# Designing a nanobody against a YaaL family protein

The target is a YaaL family protein from Bacillota.

Target sequence: MVYSQFSLAEDQVVEESPAEDLGTLIEQARQEWLNAKAYFDSVDDPDLVDYAVYSVEAAERKYMYLLKKAKDGLKPAGG

Starting nanobody, numbered sequentially along the chain: QVQLVESGGGVVQPGRSLRLSCAASGSTSDILYMGWYRQAPGKQRELVASIFIPTGNTNYADSVKGRFTISRDNSKNTMYLQMNSLKPEDTAVYYCYAEGLSESPGSGPFLADYWGQGTQVTVSS

The two are predicted to dock like this:
């Protein structure tokens, strides 16, 4: 599972990161979310189900955050 | 909240073209990602083409690159799949797919996905 490429610094990304554009970050986050869902679909061990659920939630929250940033950028600035 | 209706499927000979349409209605301003999936009998549903609306970035399955083109009409909430040079292996039910960030009253935003009912494309020699 490749999800550690982002810095986990939402509180550290108060400024624009110079690393990658928003579109690339969104695509990566979406793939991480899909991977987490695929893992959840494959797990049937009760001891791993909670891990799988939390993994999906974490990836989903990250993806949703990035989608919200993109959605806000669609609104005209002068509106 | 979002309804998707596909159209344009049919039976065609190899080498011919079809254009699929997907009309979106309802809370369409929430949609940020749209695409086409297909499912042949006995196979898993696979991504054919997608568009990320904020950037316009498109993505295609390798098996359709150069033959299929996804596009969107900005004013109509309608997505299209132009399918050229059709092959028998393109035979499948094609599904319109949309994904977005939706909000409920009294709660925060949530990720929602939507599927159409599918339209059959049959390419037979």
């Amino acid at each position: 599972m490749v999800y550690s490429q982002f810095s986990l610094a939402e509180d550290q990304v108060v400024e624009e990161s110079p690393a990658e554009d928003l579109g690339t970050l969104i695509e990566q986050a979406r793939q991480e979310w899909l991977n987490a869902k695929a893992y959840f679909d494959s797990v049937d061990d009760p001891d791993l189900v909670d891990y799988a659920v939390y993994s999906v939630e974490a990836a989903e929250r990250k993806y949703m955050y990035l989608l919200k940033k993109a959605k806000d950028g669609l609104k005209p600035a002068g509106g | 909240q979002v309804q998707l209706v596909e159209s344009g499927g049919g039976v065609v000979q190899p080498g011919r073209s079809l254009r699929l349409s997907c009309a979106a209605s309802g809370s369409t301003s929430d949609i940020l990602y749209m695409g086409w999936y297909r499912q042949a009998p006995g196979k898993q549903r696979e991504l054919v083409a997608s568009i990320f609306i904020p950037t316009g970035n498109t993505n295609y399955a390798d098996s359709v690159k150069g033959r299929f083109t996804i596009s969107r009409d900005n004013s109509k909430n309608t997505m299209y799949l132009q399918m050229n040079s059709l092959k028998p292996e393109d035979t499948a039910v094609y599904y319109c797919y949309a994904e977005g960030l939706s909000e409920s009253p009294g709660s925060g935003p949530f990720l929602a996905d939507y599927w159409g009912q599918g339209t059959q494309v049959t390419v037979s020699s």

All structures and outcomes here are computed predictions, not laboratory measurements.

## Round 1: p.Pro109Glu

Pro109, in the binder's CDR3 loop, only grazes target Met64. Is p.Pro109Glu a predicted gain or loss for binding?

Result: Seemingly neither; a wash. Glu109 forms a salt bridge with target Lys68. Elsewhere, binder Phe52 trades target Leu67 for Gly23, and binder Glu99 loses target Trp33, so gains and losses may cancel. The starting design remains the incumbent, the best so far.

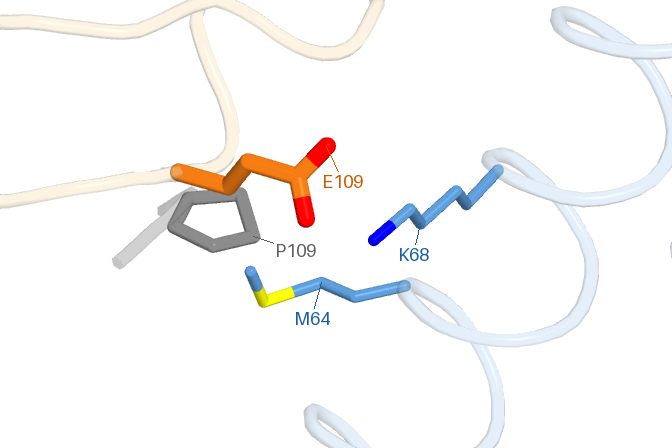
The p.Pro109Glu replacement, old side chain gray and new orange, with target Met64 and Lys68 in blue. Here and below, any dashes link polar atoms that lie close in one sampled model; only those that persist from model to model count as bonds in the text.

## Round 2: p.Tyr33Glu and p.Leu101Trp

In CDR1, binder Tyr33 lies against target Arg30 and hydrogen-bonds to it. In CDR3, Leu101 contacts target Met64, Leu67 and Lys68. Would you estimate that p.Tyr33Glu with p.Leu101Trp strengthens, weakens or preserves binding?

Result: Weakens, by this estimate. The variant cannot be placed reliably on the target. Losing the tyrosine ring or adding a bulky tryptophan could be responsible; this round cannot separate them.

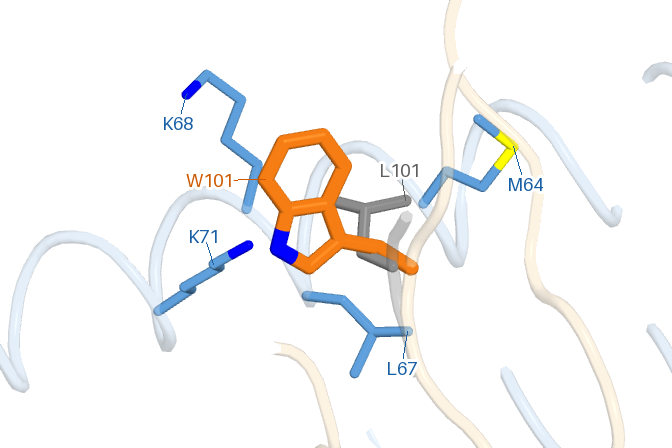
The p.Leu101Trp replacement, laid onto the incumbent's pose, with target Met64, Leu67, Lys68 and Lys71.

## Round 3: p.Tyr33Asp

Binder Tyr33 alone now becomes an acid, beside its positively charged partner, target Arg30. Is p.Tyr33Asp predicted to be deleterious to binding?

Result: Yes, deleterious in the model, and no dependable arrangement emerges. A short carboxylate probably cannot reproduce tyrosine's reach and broad surface, despite its complementary charge.

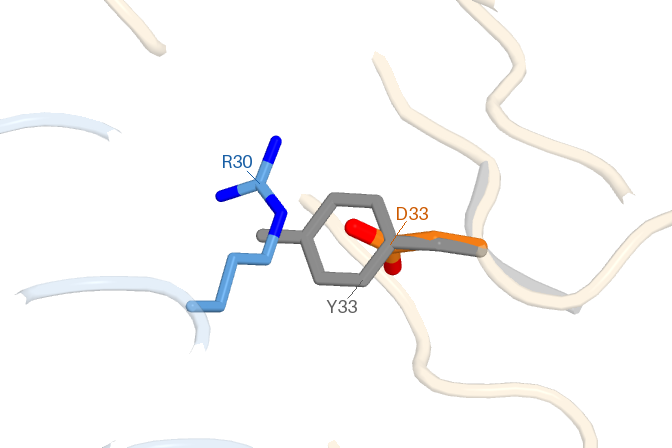
The p.Tyr33Asp replacement, laid onto the incumbent's pose, with target Arg30.

## Round 4: p.Gly108Arg

Gly108 in CDR3 makes no consistent contact with the target. Is the p.Gly108Arg variant a poorer predicted binder than the incumbent?

Result: No, it is modelled as equivalent, and the incumbent stays. Arg108 sits near target Arg61, while binder Glu103 gains salt bridges to target Lys68 and Lys71. Repulsion between the arginines may offset those attractions.

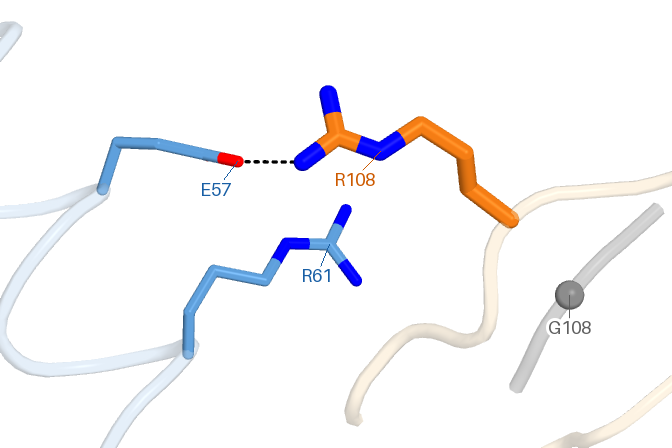
The p.Gly108Arg replacement with target Glu57 and Arg61.

## Round 5: p.Asp113Glu

Asp113, also in CDR3, has no regular partner on the target. In which direction does p.Asp113Glu shift predicted affinity?

Result: Upward; affinity is expected to rise, and this variant becomes the incumbent. Glu113 rests against target Trp33 and forms a salt bridge with target Lys37, although binder Asp30 loses its bridge to target Lys71. One extra methylene apparently brings the same charge within reach of a partner.

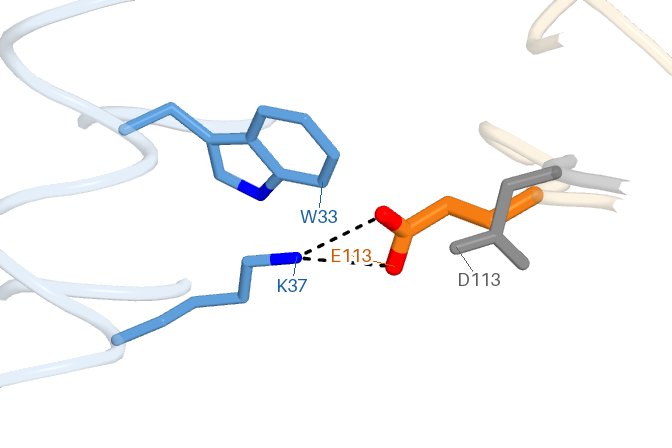
The p.Asp113Glu replacement with target Trp33 and Lys37.

## Round 6: p.Leu111Tyr

Leu111 in CDR3 nestles among target Trp33, Glu60, Tyr63 and Met64. Is p.Leu111Tyr a predicted gain or loss for binding?

Result: Seemingly a large loss. The model finds no convincing way to seat the variant. A site that surrounds leucine this closely probably lacks room for a longer, rigid ring with a polar tip.

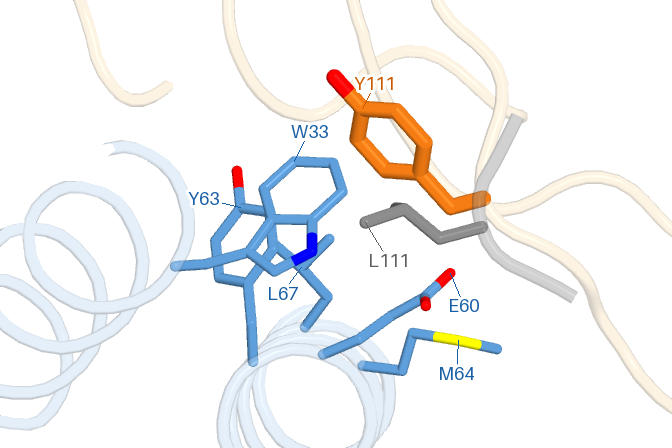
The p.Leu111Tyr replacement with target Trp33, Glu60, Tyr63, Met64 and Leu67.

## Round 7: p.Pro109Phe

Binder Pro109 now brushes target Arg61 and Met64. Would you estimate that p.Pro109Phe strengthens, weakens or preserves binding?

Result: Preserves it, by this estimate, so the incumbent stands. Phe109 leans on target Lys68, and target Lys71 gains bonds to binder Asp30 and the Leu101 backbone. However, binder Tyr37 loses a hydrogen bond to target Arg30, and binder Phe52 leaves target Ala70. The exchange looks roughly even.

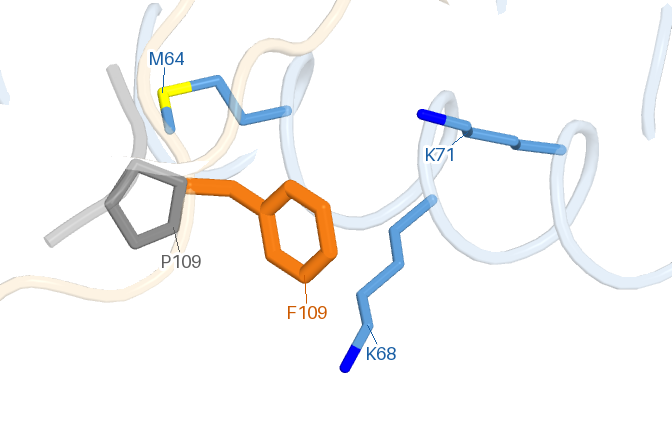
The p.Pro109Phe replacement with target Met64, Lys68 and Lys71.

## Round 8: p.Pro54Ala

Pro54 in CDR2 sits against target Leu74. Is p.Pro54Ala predicted to be deleterious to binding?

Result: No; it is computed to be highly advantageous, and it joins p.Asp113Glu in the incumbent. Ala54 contacts target Ala70. Nearby, binder Phe52 gives up that residue and gains target Glu27, Arg30 and Tyr63. Removing proline's backbone constraint plausibly lets the loop settle, so much of the benefit may come through this neighbouring ring.

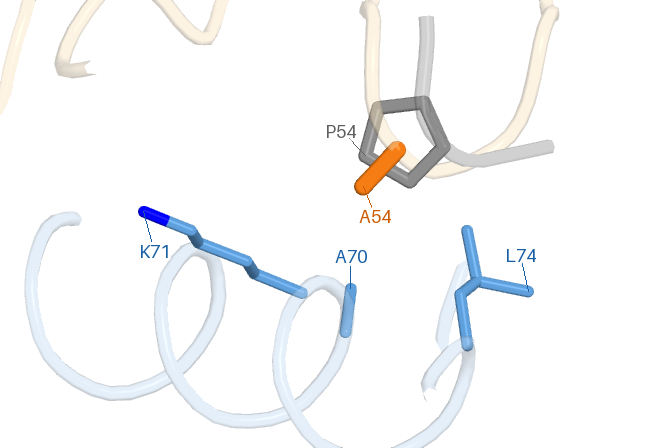
The p.Pro54Ala replacement with target Ala70, Lys71 and Leu74.

## Round 9: p.Tyr33Thr

Binder Tyr33 still offers target Arg30 both packing and a hydrogen bond. Is the p.Tyr33Thr variant a poorer predicted binder than the incumbent?

Result: Yes, it is modelled as poorer. Thr33 hydrogen-bonds to target Tyr63 instead. Threonine keeps a hydroxyl but probably holds it too near the backbone to reach the arginine.

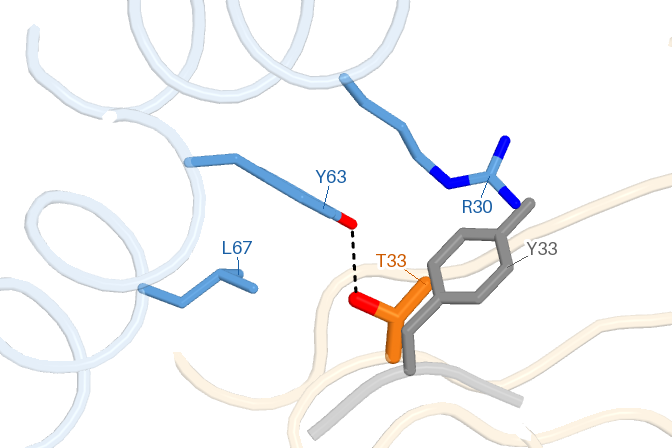
The p.Tyr33Thr replacement with target Arg30, Tyr63 and Leu67.

## Round 10: p.Tyr33Ala

Alanine puts a methyl group where binder Tyr33 meets target Arg30. In which direction does p.Tyr33Ala shift predicted affinity?

Result: Downward; affinity is expected to drop sharply. Ala33 only skims target Tyr63. Lacking both ring and hydroxyl, it seems to offer nothing in exchange for the lost arginine contacts.

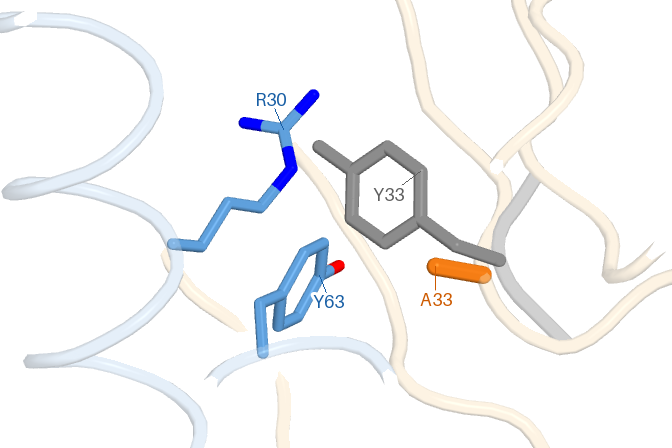
The p.Tyr33Ala replacement with target Arg30 and Tyr63.

## Round 11: p.Tyr33Val

Valine, branched and nonpolar, takes the place of binder Tyr33 beside target Arg30. Is p.Tyr33Val a predicted gain or loss for binding?

Result: Seemingly a large loss. Val33 makes only glancing contact with target Tyr63 and Leu67, and binder Phe52 loses target Tyr63. Similarly shaped threonine costs less, which suggests that its hydrogen bond gives partial compensation.

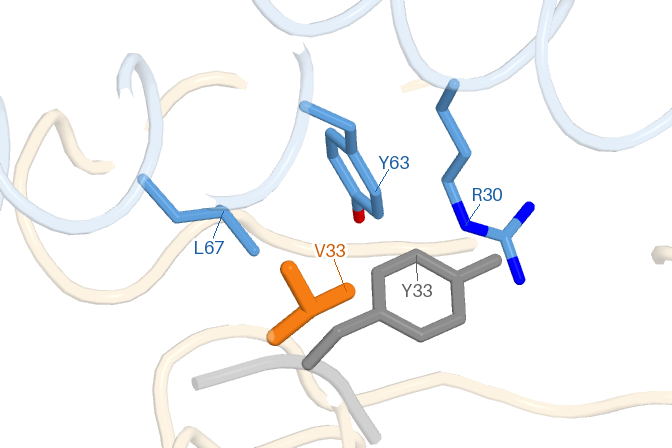
The p.Tyr33Val replacement with target Arg30, Tyr63 and Leu67.

## Round 12: p.Leu101Ile and p.Phe110Tyr

In CDR3, Leu101 now contacts target Met64 and Lys68, while Phe110 grazes target Met64. Would you estimate that p.Leu101Ile with p.Phe110Tyr strengthens, weakens or preserves binding?

Result: Strengthens, by this estimate, and both replacements enter the incumbent. Ile101 retains only target Met64, and Tyr110 lightly meets target Glu60 and Met64. These contacts do not explain the improvement, and neither replacement can be credited alone.

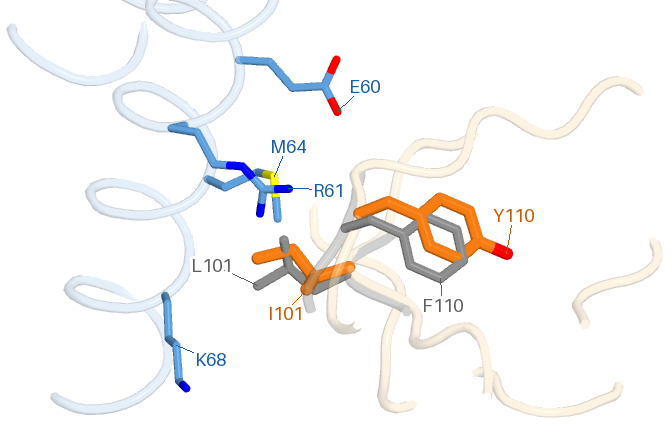
The p.Leu101Ile and p.Phe110Tyr replacements with target Glu60, Arg61, Met64 and Lys68.

## Round 13: p.Tyr97Gly

Tyr97, at the base of CDR3, brushes target Arg30 and Trp33. Is p.Tyr97Gly predicted to be deleterious to binding?

Result: Yes, severely deleterious in the model, which yields no trustworthy placement. The ring may support the loop and its neighbours, whereas glycine leaves a gap and a looser backbone. Light contact with the target does not make a residue dispensable.

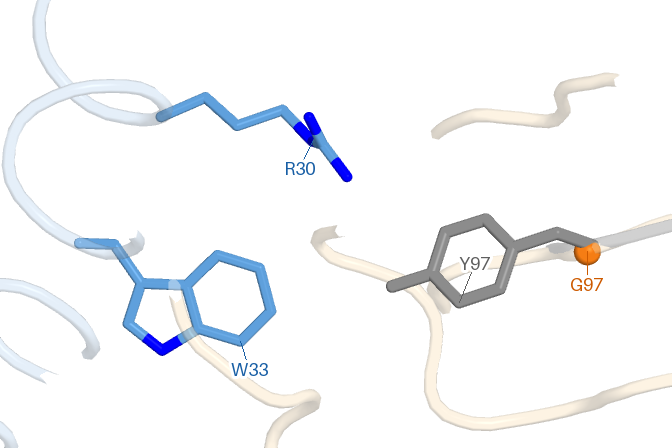
The p.Tyr97Gly replacement, laid onto the incumbent's pose, with target Arg30 and Trp33.

## Round 14: p.Pro109Glu

In the current incumbent, the backbone of binder Pro109 hydrogen-bonds to target Arg61. In this setting, is the p.Pro109Glu variant a poorer predicted binder?

Result: No, it is modelled as equivalent and is not kept. Glu109 preserves the backbone bond and adds a salt bridge to target Lys68. The attraction may only repay the cost of drawing both charges away from water.

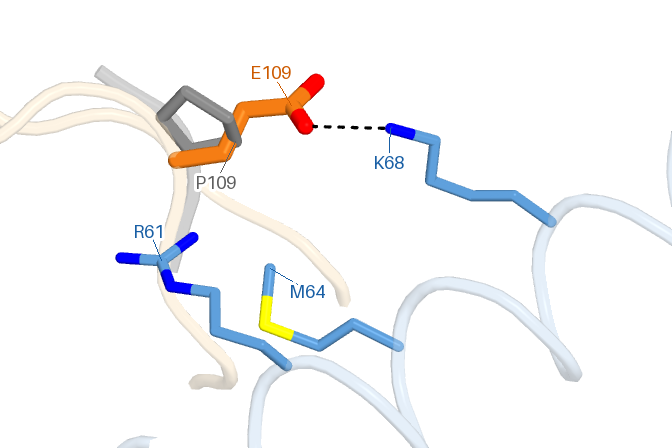
The p.Pro109Glu replacement with target Arg61, Met64 and Lys68.

## Round 15: p.Leu32Tyr

Leu32 in CDR1 rests on target Leu67 and Lys71. In which direction does p.Leu32Tyr shift predicted affinity?

Result: Neither direction; affinity is expected to stay about the same, and the incumbent holds. Tyr32 keeps both contacts and adds target Lys68. Unlike binder position 111, this site apparently has room for a ring, though it offers no clear reward.

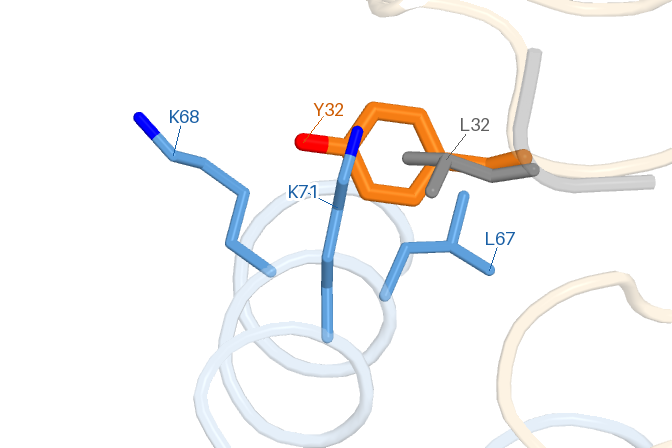
The p.Leu32Tyr replacement with target Leu67, Lys68 and Lys71.

## Round 16: p.Ser107Gly and p.Pro109Glu

In CDR3, Ser107 has no lasting target contact, and Pro109 bonds through its backbone to target Arg61. Is p.Ser107Gly with p.Pro109Glu a predicted gain or loss for binding?

Result: Seemingly a wash, so neither is carried forward. Gly107 finds no partner, while Glu109 again keeps the backbone bond and pairs with target Lys68. Any flexibility that glycine adds appears to make little difference.

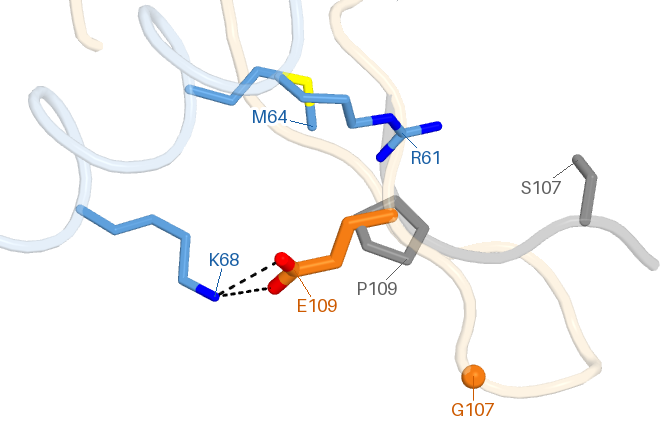
The p.Ser107Gly and p.Pro109Glu replacements with target Arg61, Met64 and Lys68.

## Round 17: p.Tyr33Ile

Isoleucine brings a sizeable hydrophobic side chain to where binder Tyr33 engages target Arg30. Would you estimate that p.Tyr33Ile strengthens, weakens or preserves binding?

Result: Weakens it greatly, by this estimate. Ile33 still lies against target Arg30, but its side chain cannot hydrogen-bond. Packing alone seems insufficient; the hydroxyl, the aromatic face or both probably matter.

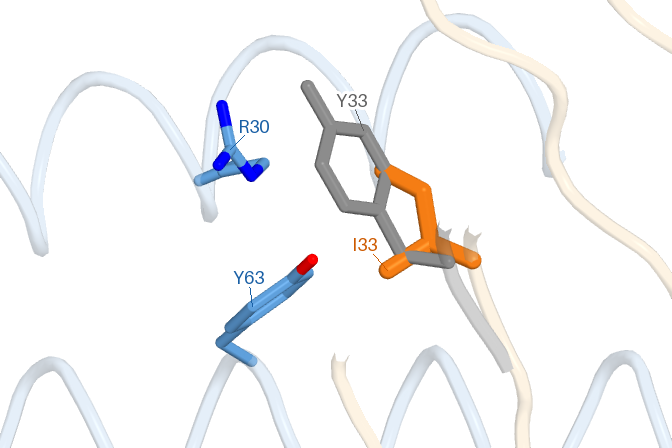
The p.Tyr33Ile replacement with target Arg30 and Tyr63.

## What this target wants from a binder

The best design carries p.Pro54Ala, p.Leu101Ile, p.Phe110Tyr and p.Asp113Glu. It is predicted to bind far better than the starting nanobody, with a confidently modelled interface.

Final sequence: QVQLVESGGGVVQPGRSLRLSCAASGSTSDILYMGWYRQAPGKQRELVASIFIATGNTNYADSVKGRFTISRDNSKNTMYLQMNSLKPEDTAVYYCYAEGISESPGSGPYLAEYWGQGTQVTVSS

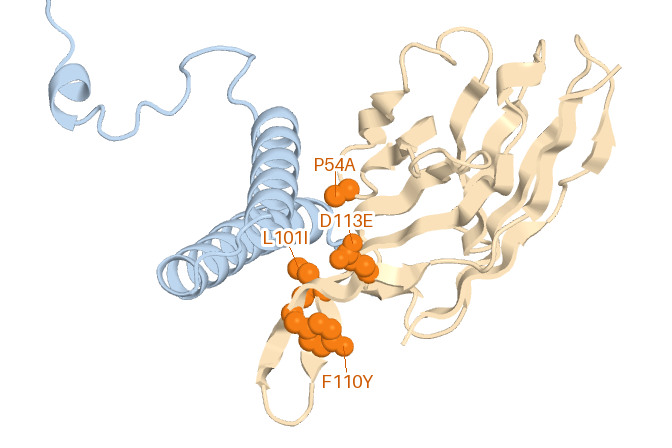
The whole final complex, target pale blue and binder pale orange, with side chains that differ from the start as orange spheres.

On this helical surface, the predictions favor surrounding target Arg30 with binder Tyr33, Phe52 and Glu99, which together supply aromatic packing, a hydrogen bond and a salt bridge. Of these, only Tyr33 is varied here, and every alternative tried fares worse. Alanine is preferred to proline at binder position 54, probably because it lets Phe52 pack more broadly.

Around target Met64 and Leu67, the favored design places hydrophobic side chains: leucine at binder position 111, isoleucine at 101 (tested only alongside Tyr110), and leucine at 32, where tyrosine serves about equally. At binder position 113, the predictions favor glutamate, long enough to reach target Trp33 and Lys37.

They give no clear reward for arginine at binder position 108, or for new contacts with target Lys68 from binder position 109. They argue against replacing binder Tyr33, enlarging Leu111 to tyrosine or stripping Tyr97 to glycine.